Remodeling a nanobody interface on an MGMT family protein

The most distinctive residue of this site is a glutamate on an exposed loop of the target, a negative charge beside a stretch of proline, glycine and histidine. The target is an MGMT family protein from Candidatus Saccharibacteria, and the binder is a nanobody of 117 residues. Every structure and every outcome described here was computed by a model; none was measured in an experiment.

Target sequence: MVNNGNLQQAVYKLMSILPAEKVTTYGDLAVMAGSPGAARIVGGIAHSGPEELPWHRLVNVQGGLAIGYPGGQDAQRQLLAHDGIDCDNQYRVCDFATRRWRPKL

Starting binder sequence: QVQLQESGGGLVQPGGSLRLSCAASGSSVSSSWVGWYRQAPGKQREPVAISARKSRTSYAEPVKGRFTISRDNAQNKVYLQMNSLKPEDTAVYYCWLYDRSLREDSWGQGTQVTVSS

The two are predicted to dock like this:
Amino acid sequence: MVNNGNLQQAVYKLMSILPAEKVTTYGDLAVMAGSPGAARIVGGIAHSGPEELPWHRLVNVQGGLAIGYPGGQDAQRQLLAHDGIDCDNQYRVCDFATRRWRPKL
Amino acid sequence: QVQLQESGGGLVQPGGSLRLSCAASGSSVSSSWVGWYRQAPGKQREPVAISARKSRTSYAEPVKGRFTISRDNAQNKVYLQMNSLKPEDTAVYYCWLYDRSLREDSWGQGTQVTVSS
């Protein structure tokens, strides 16, 4: 498997069911979508993805916000705060271990 | 080329209201993410209100309940209604637009808002 089209559809589906007040990572999405190690490709999928999906809740493995987020990391932090997800002044999700989505495998 | 022109700033007493307007050209407000940022003297520019098209409108905590961002897609404009103004709202306010096709941020020149007795 997969070309980017299959991975893309799996990533879109996963983002559509991401629970409220949770975040996920590029690597976690790649694993859950059946393509472990494809985190960079997941980043590209998110960049071009449907805007109704909660891409602002996609973070790196350290809980860090996207450096190139539209409007800057402060914009991503404000969007996360609207969802009840706090971030610190170093642009990392607070309480990341609890916030990190851990669906059943 | 995307251009943003703010207007509506000025001097207002505490408790007063102002409505900022931002006219956009070179990109469509209806298909873009838009927002307002502000920069007080000696501080970094910070987001105040963000309208990511279909997904979310969010506000910085100090302005929640007092400021409202809105769009006029037909006139290609963005507004910021600012009510119950406080001296700490004094800043230069910048219109922001992110064109998803160009994948580029654009900024206006800024408009001064001063809240003072």
């Amino acid at each position: 498997m997969v070309n980017n089209g299959n991975l893309q559809q799996a990533v879109y589906k996963l983002m559509s069911i991401l629970p409220a007040e949770k975040v996920t990572t590029y690597g976690d999405l790649a694993v859950m979508a059946g393509s472990p190690g494809a985190a960079r490709i997941v980043g590209g999928i998110a960049h071009s993805g449907p805007e109704e999906l909660p891409w602002h809740r996609l973070v790196n493995v350290q809980g860090g916000l996207a450096i190139g987020y539209p409007g800057g990391q402060d914009a991503q932090r404000q969007l996360l705060a609207h969802d009840g997800i706090d971030c610190d002044n170093q642009y990392r999700v607070c309480d990341f271990a609890t916030r990190r989505w851990r669906p059943k495998l | 080329q995307v251009q943003l022109q703010e207007s509506g700033g000025g001097l207002v007493q505490p408790g007063g209201s102002l409505r900022l307007s931002c006219a956009a050209s070179g990109s469509s407000v209806s298909s873009s993410w838009v927002g307002w940022y502000r920069q007080a003297p000696g501080k970094q520019r910070e987001p105040v209100a963000i309208s990511a098209r279909k997904s979310r409108t969010s506000y910085a905590e100090p302005v929640k309940g007092r400021f409202t961002i809105s769009r006029d897609n037909a006139q290609n404009k963005v507004y910021l209604q600012m009510n119950s103004l406080k001296p700490e709202d004094t800043a230069v306010y910048y219109c922001w637009l992110y064109d998803r096709s160009l994948r580029e941020d654009s900024w206006g020149q800024g408009t001064q808002v001063t809240v003072s007795s």

Residues are numbered sequentially along each chain as shown, not by an antibody scheme. The glutamate is Glu51 of the target. In the starting model, the binder met it with Trp33 in CDR1, Arg53 in CDR2 and Arg100 in CDR3; Arg53 formed a salt bridge. Farther along, binder Ser58 in CDR2 hydrogen-bonded to target Gln78 through both backbone and side chain, and lay against Leu79 and His82. Binder Ile50 rested on Ala75. In CDR3, Trp96 and Tyr98 covered the target's Pro70, Arg103 reached His47 and Ser48, and the side chain of Asp105 hydrogen-bonded to the backbone of Gly71. Each trial below was compared with the parent sequence, the best design at that point.

Trial 1. Introducing S58Q + Y59H into the binder was predicted to decrease its affinity for the target sharply, and the parent sequence was kept. Both positions are in CDR2. Ser58 held Gln78 as described, while Tyr59 made only slight contact with the same residue. With the substitutions, the model no longer placed the interface reliably. Glutamine is much larger than serine and may not have fitted against Gln78, Leu79 and His82, but the pair does not show which change did the harm.

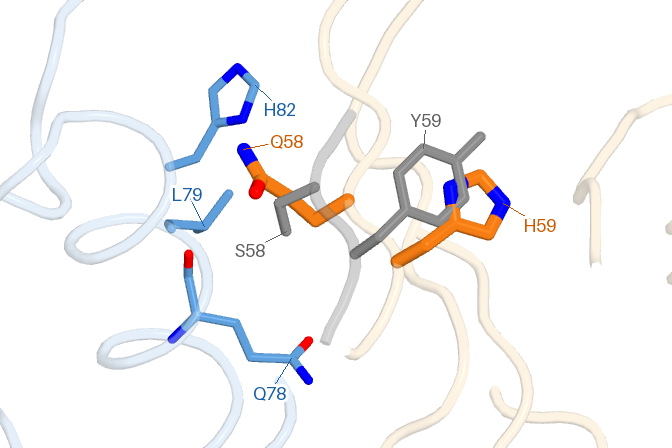
S58Q and Y59H in close-up, with the old side chains in gray, the new ones in orange and target residues Gln78, Leu79 and His82 in blue. Here and below, any dashes link polar atoms that lie close in one sampled model; the text follows the consensus of the predictions, so the two can differ.

Trial 2. The S58Q variant's affinity for the target was estimated to be far lower than that of the parent sequence, which stayed in place. Here the substitution stood alone, and the placement of the binder again became unreliable. S58Q was therefore enough by itself to produce a large predicted loss. Glutamine is polar too, so polarity alone did not replace serine; its greater size is a likely reason.

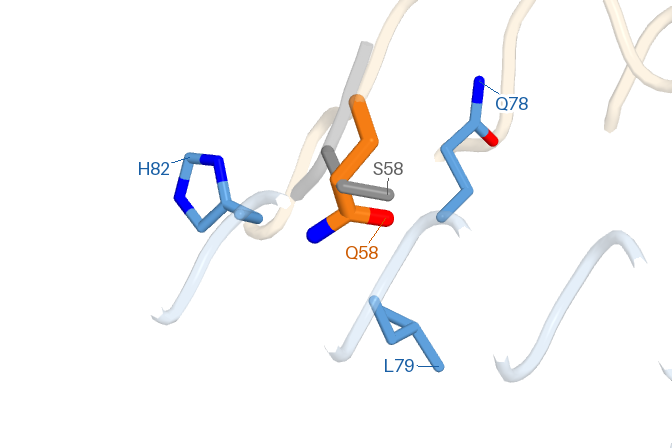
S58Q in close-up, with target residues Gln78, Leu79 and His82.

Trial 3. W33I + R53P + S55V + R56Y was flagged as probably much looser than the parent sequence, which was retained. In the parent, Trp33 lay on Tyr69 and Pro70 and hydrogen-bonded to Glu51, Arg53 formed its salt bridge with Glu51, Arg56 only grazed His56 and Leu79, and Ser55 had no steady contact. None of the replacements had a dependable position in the model. Isoleucine lacks the aromatic ring of tryptophan and proline lacks the charge of arginine, so either loss may have mattered, but four simultaneous changes leave the cause open.

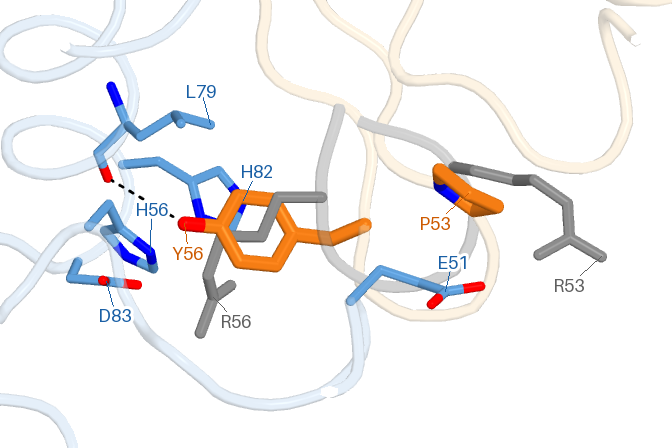
R56Y and R53P in close-up, with target residues Glu51, His56, Leu79, His82 and Asp83.

Trial 4. Introducing D105N into the binder was predicted to increase its affinity for the target, and the variant became the new parent sequence. Position 105 is in CDR3. The aspartate side chain had hydrogen-bonded to the backbone of Gly71, and the asparagine side chain did the same. The listed contact therefore does not explain the gain. The plain chemical difference is the loss of a negative charge, which may have suited this part of the target better.

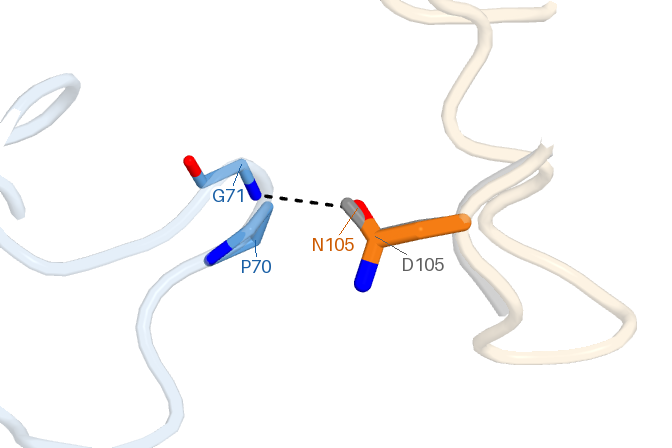
D105N in close-up, with target residues Pro70 and Gly71.

Trial 5. The affinity of the W33L + A52K + R53P + R56Y variant for the target was estimated to be close to that of the parent sequence, which was not replaced. Leu33 only grazed Glu51 and Pro70, where Trp33 had covered Tyr69 and Pro70. Pro53 still touched Glu51 but lost the salt bridge. In partial exchange, Lys52 brushed Glu51, Leu53 and His56, Tyr56 kept the hydrogen bond to His56 and extended its contact to His82, and Ser58 gained a hydrogen bond to the backbone of Gln78. These gains and losses may have roughly cancelled.

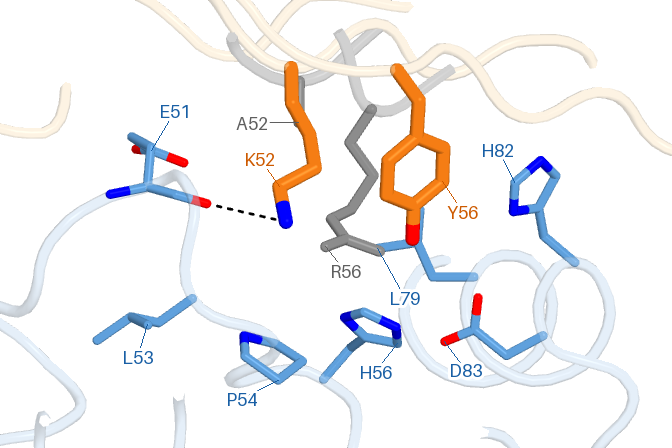
R56Y and A52K in close-up, with target residues Glu51, Leu53, Pro54, His56, Leu79, His82 and Asp83.

Trial 6. S58D + N105L was flagged as probably much looser than the parent sequence, which remained. Ser58 gave up its small hydroxyl side chain for a charged one beside Gln78, and Asn105 was exchanged for a nonpolar residue. Leucine's side chain cannot form the hydrogen bond that asparagine made to the backbone of Gly71, which may have contributed. The binding arrangement was no longer predicted with confidence, and the two effects cannot be separated.

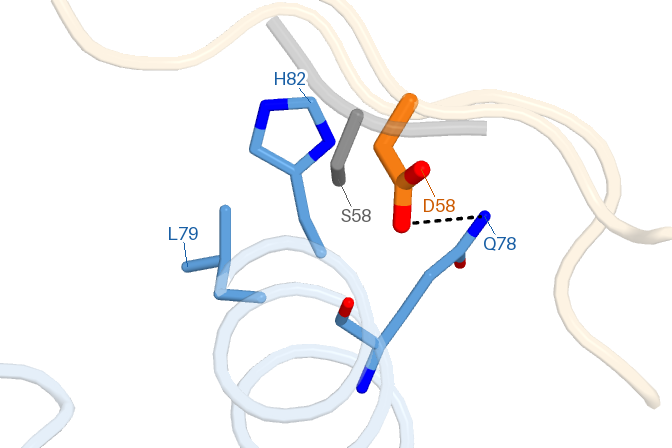
S58D in close-up, with target residues Gln78, Leu79 and His82.

Trial 7. Introducing K54Y + Y59F + W96K + N105Q into the binder was predicted to decrease its affinity for the target sharply, so the parent sequence stood. Lys54 had no steady contact and Tyr59 only a slight one with Gln78. Trp96, by contrast, lay across Pro70 and Gly71, and Asn105 hydrogen-bonded to the backbone of Gly71. Replacing a broad aromatic ring with a flexible, charged lysine probably removed useful nonpolar contact, although the group does not isolate W96K.

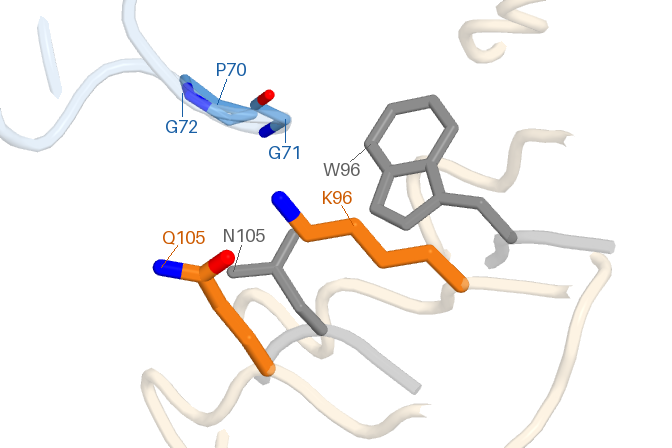
W96K and N105Q in close-up, with target residues Pro70, Gly71 and Gly72.

Trial 8. The affinity of the I50Y + S58H + Y98W + N105D variant for the target was estimated to be far lower than that of the parent sequence, which was kept. Ile50 had rested on Ala75, Ser58 on His82 with its hydrogen bonds to Gln78, and Tyr98 on Pro70. N105D merely restored the starting residue, whose cost in Trial 4 was not large, so it is unlikely to account for the whole drop. The bulkier residues at positions 50 and 58 may have crowded the helix, but no single change can be blamed.

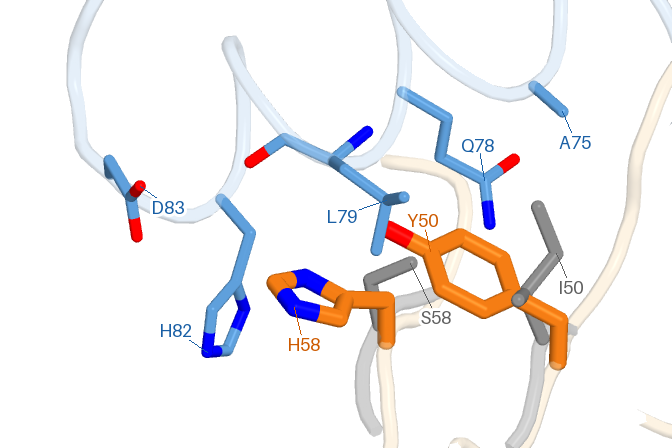
S58H and I50Y in close-up, with the variant laid onto the earlier design's pose and target residues Ala75, Gln78, Leu79, His82 and Asp83 shown.

Trial 9. I50T + T57L + S58L + R100K was flagged as probably much looser than the parent sequence, which did not change. Arg100 had formed a salt bridge with Glu51 and a side-chain hydrogen bond to the backbone of Gly49. Lysine keeps the positive charge, so charge alone gives no clear explanation at that position. Leu58, however, has no polar side chain to offer Gln78, a likely handicap. Thr57 had only grazed His82. The interface was not reliably placed, and the separate contributions remain unknown.

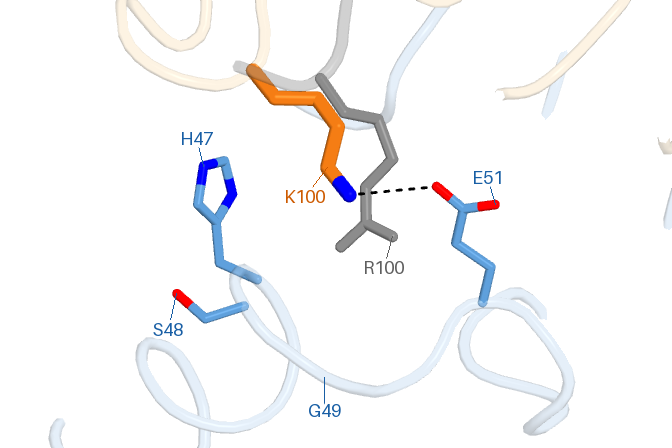
R100K in close-up, with target residues His47, Ser48, Gly49 and Glu51.

Trial 10. Introducing I50K + R56F + Y98R + R103K into the binder was predicted to decrease its affinity for the target sharply, leaving the parent sequence in place. The parent's Arg56 hydrogen-bonded to His56 and lay against Leu79, while Arg103 touched His47 and hydrogen-bonded to Ser48. I50K and Y98R put charged side chains where nonpolar or aromatic ones had met Ala75 and Pro70. That mismatch may have contributed, though all four substitutions arrived together and the model lost a dependable arrangement.

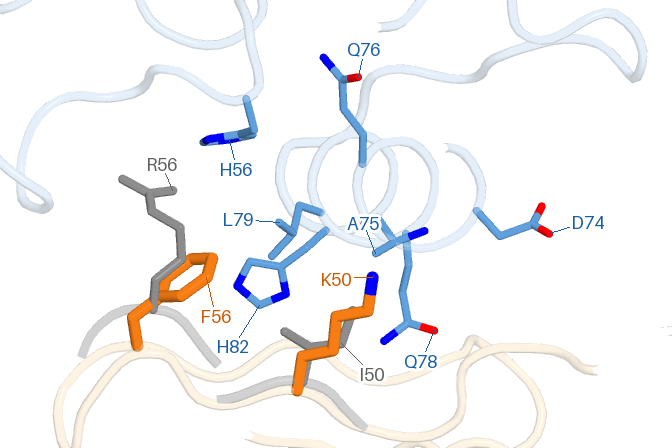
R56F and I50K in close-up, with the variant laid onto the earlier design's pose and target residues His56, Asp74, Ala75, Gln76, Gln78, Leu79 and His82 shown.

Trial 11. The R53N + N105W variant's affinity for the target was estimated to be far lower than that of the parent sequence, which was retained. R53N removed the positive charge opposite Glu51. N105W placed a large aromatic residue where a compact polar one had hydrogen-bonded to the backbone of Gly71. Tryptophan's bulk may have been hard to accommodate there, but this pair alone cannot settle the matter.

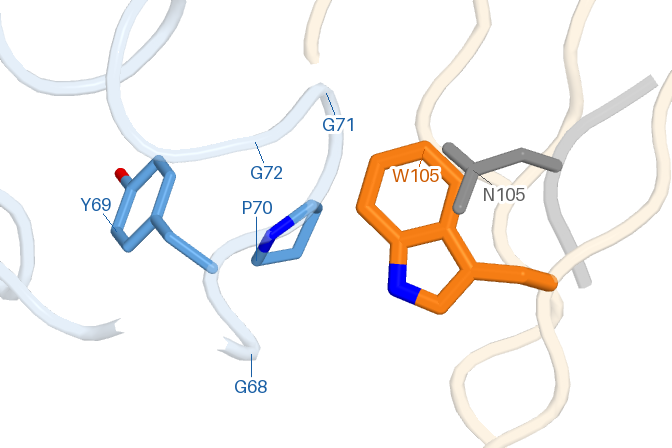
N105W in close-up, with target residues Gly68, Tyr69, Pro70, Gly71 and Gly72.

Trial 12. Y59E + N105L was flagged as probably much looser than the parent sequence, which held its place. Tyr59 had made only marginal contact with Gln78, whereas Asn105 had a clear hydrogen bond to the backbone of Gly71. As in Trial 6, leucine could not supply that bond from its side chain, a plausible reason for the loss. Leu105 had again come with a partner, so its own effect was still not isolated.

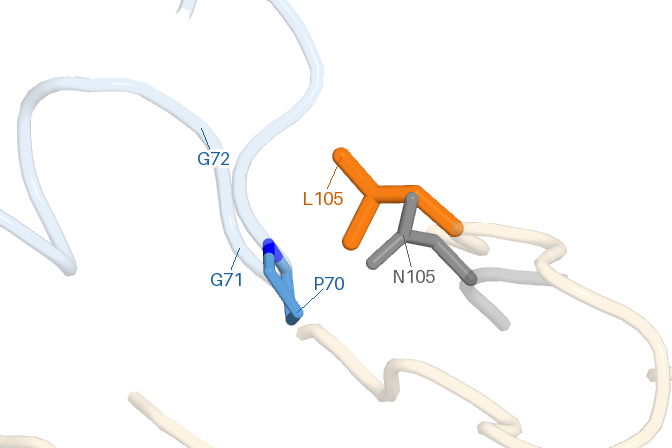
N105L in close-up, with target residues Pro70, Gly71 and Gly72.

Trial 13. Introducing R53N + R56V into the binder was predicted to leave its affinity for the target essentially unchanged, and the parent sequence was kept. Asn53 lost the salt bridge but stayed against Glu51, and its side chain hydrogen-bonded to that residue's backbone. Val56 only brushed Leu79, losing the hydrogen bond to His56, and Arg100 lost its bond to the backbone of Gly49. The new polar contact at position 53 may have offset part of these losses. Because R53N was tolerated here, it seems unlikely to explain the fall in Trial 11 by itself.

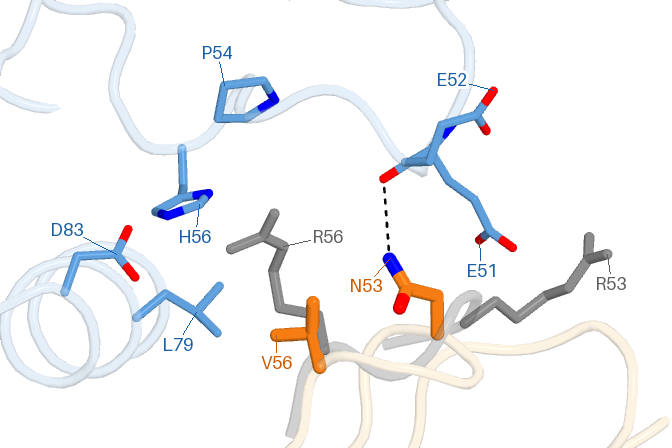
R56V and R53N in close-up, with target residues Glu51, Glu52, Pro54, His56, Leu79 and Asp83.

Trial 14. The R56Y variant's affinity for the target was estimated to be close to that of the parent sequence, which was not replaced. Tyr56 kept the hydrogen bond to His56 and the contact with Leu79, and added a hydrogen bond to Asp83 and contact with His82. Tyrosine, both aromatic and polar, can plausibly serve these mixed neighbors. The added contacts nevertheless brought no clear predicted gain, and the lost positive charge may have offset them.

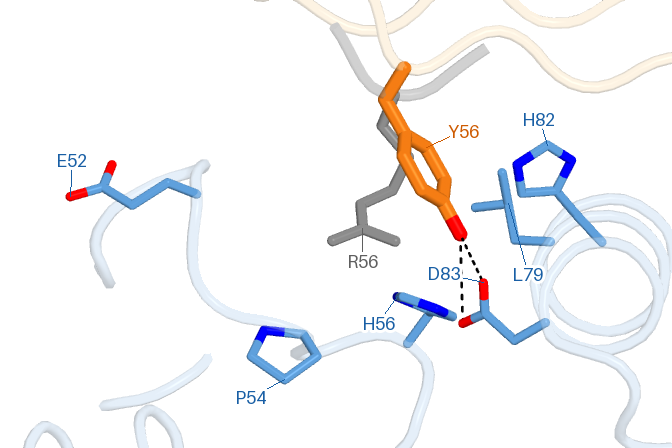
R56Y in close-up, with target residues Glu52, Pro54, His56, Leu79, His82 and Asp83.

Trial 15. W33R + R53S + S55F + R56Y was flagged as probably tighter than the parent sequence, and it became the new parent. Arg33 hydrogen-bonded to Tyr69 and kept contact with Pro70. Ser53 still touched Glu51 without a salt bridge. Phe55, replacing a residue with no steady contact, lay against Glu51 and Glu52. Tyr56 moved to Glu52, Leu53, Pro54 and His56, with a side-chain hydrogen bond to the backbone of Glu52. Ala52 and Ser58 also gained contact with Leu79 and Gln78, respectively. The wider contact from Phe55 may have helped. Since R56Y alone had been neutral, the gain probably came from the other changes or from the combination.

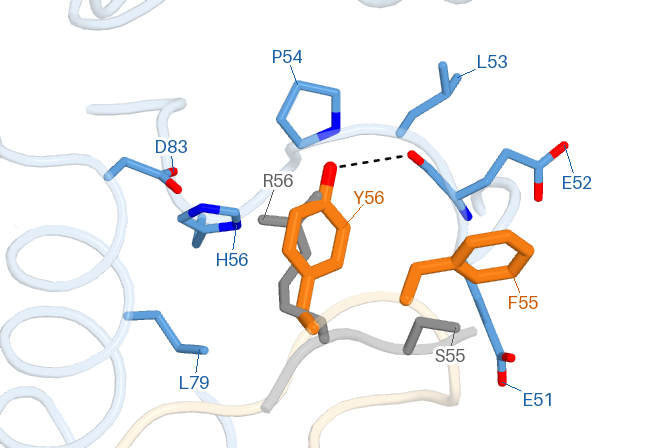
R56Y and S55F in close-up, with target residues Glu51, Glu52, Leu53, Pro54, His56, Leu79 and Asp83.

Trial 16. Introducing S58P + Y59L into the binder was predicted to decrease its affinity for the target sharply, so the parent sequence remained. This time the interface was still placed with confidence. Pro58 kept the backbone hydrogen bond to Gln78 and its contacts with Gln78, Leu79 and His82, but the serine side chain's hydrogen bond was gone. Ala52 lost Leu79, while Ser53 and Phe55 lost Glu51; Ile50 and Tyr56 gained some contacts. The missing hydroxyl is a likely contributor, but the contacts do not fully explain so large a drop.

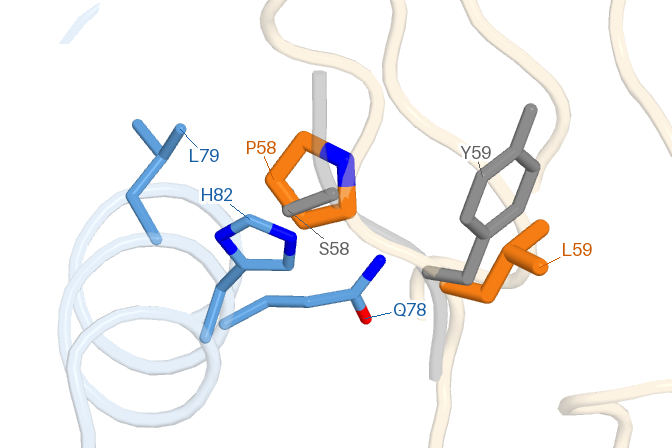
S58P and Y59L in close-up, with target residues Gln78, Leu79 and His82.

Trial 17. The A52K + S53P variant's affinity for the target was estimated to be higher than that of the parent sequence, and it was carried forward as the new parent. Lys52 only skimmed Glu51, Leu53 and Leu79, and Pro53 stayed against Glu51. The clearer change was at Arg33, which now formed a salt bridge with Glu51. Phe55 exchanged contact with Glu51 for contact with Pro54, while Tyr56 lost its contacts with Glu52. The new pairing of opposite charges may account for some of the gain, which belongs to the two substitutions jointly.

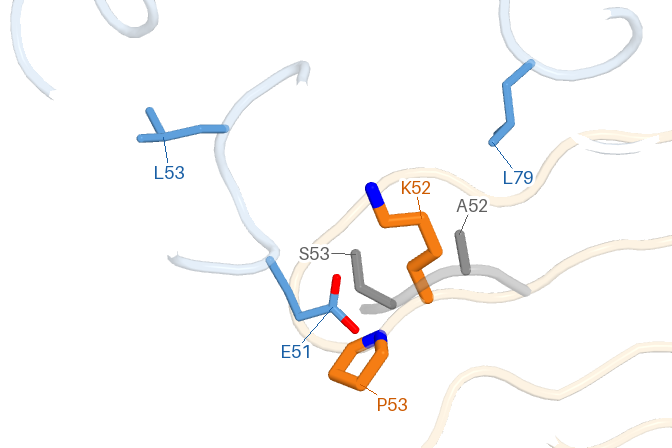
A52K and S53P in close-up, with target residues Glu51, Leu53 and Leu79.

Trial 18. Y59W + R103E was flagged as probably much looser than the parent sequence, which was kept. Trp59 still made only slight contact with Gln78, and Glu103 retained both the hydrogen bond and the contact that Arg103 had made with His47. The losses appeared elsewhere, where Phe55 came away from Glu52, Pro54 and His56. Reversing the charge at position 103 may have been unfavorable, but the local contacts do not show why, and Y59W was present too.

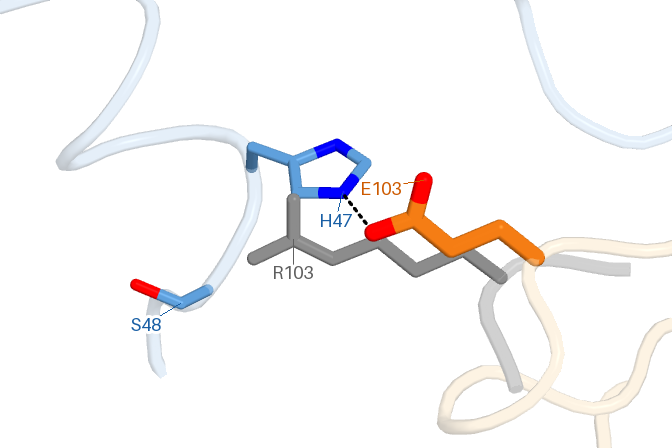
R103E in close-up, with target residues His47 and Ser48.

The best design overall was therefore the parent sequence established in Trial 17. It differs from the start by W33R, A52K, R53P, S55F, R56Y and D105N, and its affinity was predicted to be far higher than that of the starting binder.

Final binder sequence: QVQLQESGGGLVQPGGSLRLSCAASGSSVSSSRVGWYRQAPGKQREPVAISKPKFYTSYAEPVKGRFTISRDNAQNKVYLQMNSLKPEDTAVYYCWLYDRSLRENSWGQGTQVTVSS

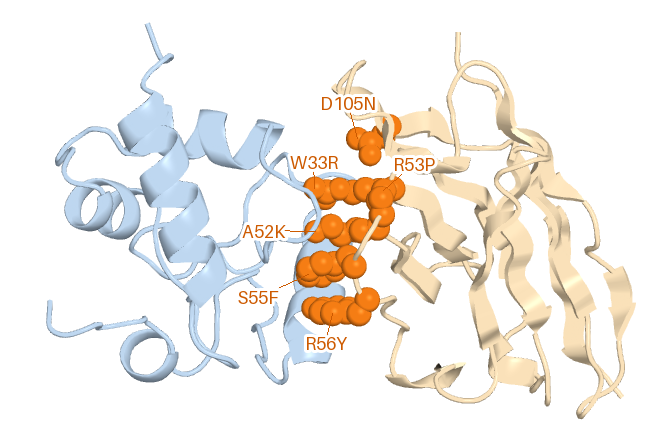
The whole final complex, with the target in pale blue, the binder in pale orange and the side chains that differ from the start as orange spheres.

What this target wants from a binder, as far as the predictions show, begins with a small hydroxyl side chain at binder position 58. Ser58 meets Gln78, Leu79 and His82, and glutamine, aspartate, histidine, leucine and proline all accompanied large predicted losses. Only glutamine was tested alone, so that case is the firmest.

At position 105, the predictions favor asparagine, whose side chain hydrogen-bonds to the backbone of Gly71. It outperformed aspartate in a direct comparison. Glutamine, leucine and tryptophan appeared only in losing groups, which argues for caution rather than proof.

Around Glu51, the favored design uses positive charge from Arg33 and Arg100. Position 53 is more forgiving: proline, asparagine and serine each appeared in at least one group that held or improved the predicted affinity. Phe55 covers Glu52, Pro54 and His56, and Tyr56 combines an aromatic ring with hydrogen bonding near His56 and Asp83. The benefit of Phe55 was never isolated, and R56Y alone was neutral.

The remaining contacts are best altered with care. Ile50 offers a nonpolar side chain to Ala75, Trp96 and Tyr98 offer aromatic surfaces to Pro70, and Arg103 reaches His47. Every substitution at these four positions, and at Arg100, came in a group with a large predicted loss, though none was tested alone. The predictions therefore favor avoiding bulk or charge at position 58, charged replacements for the nonpolar and aromatic contacts, and a negative charge at position 103, with the last two held more tentatively.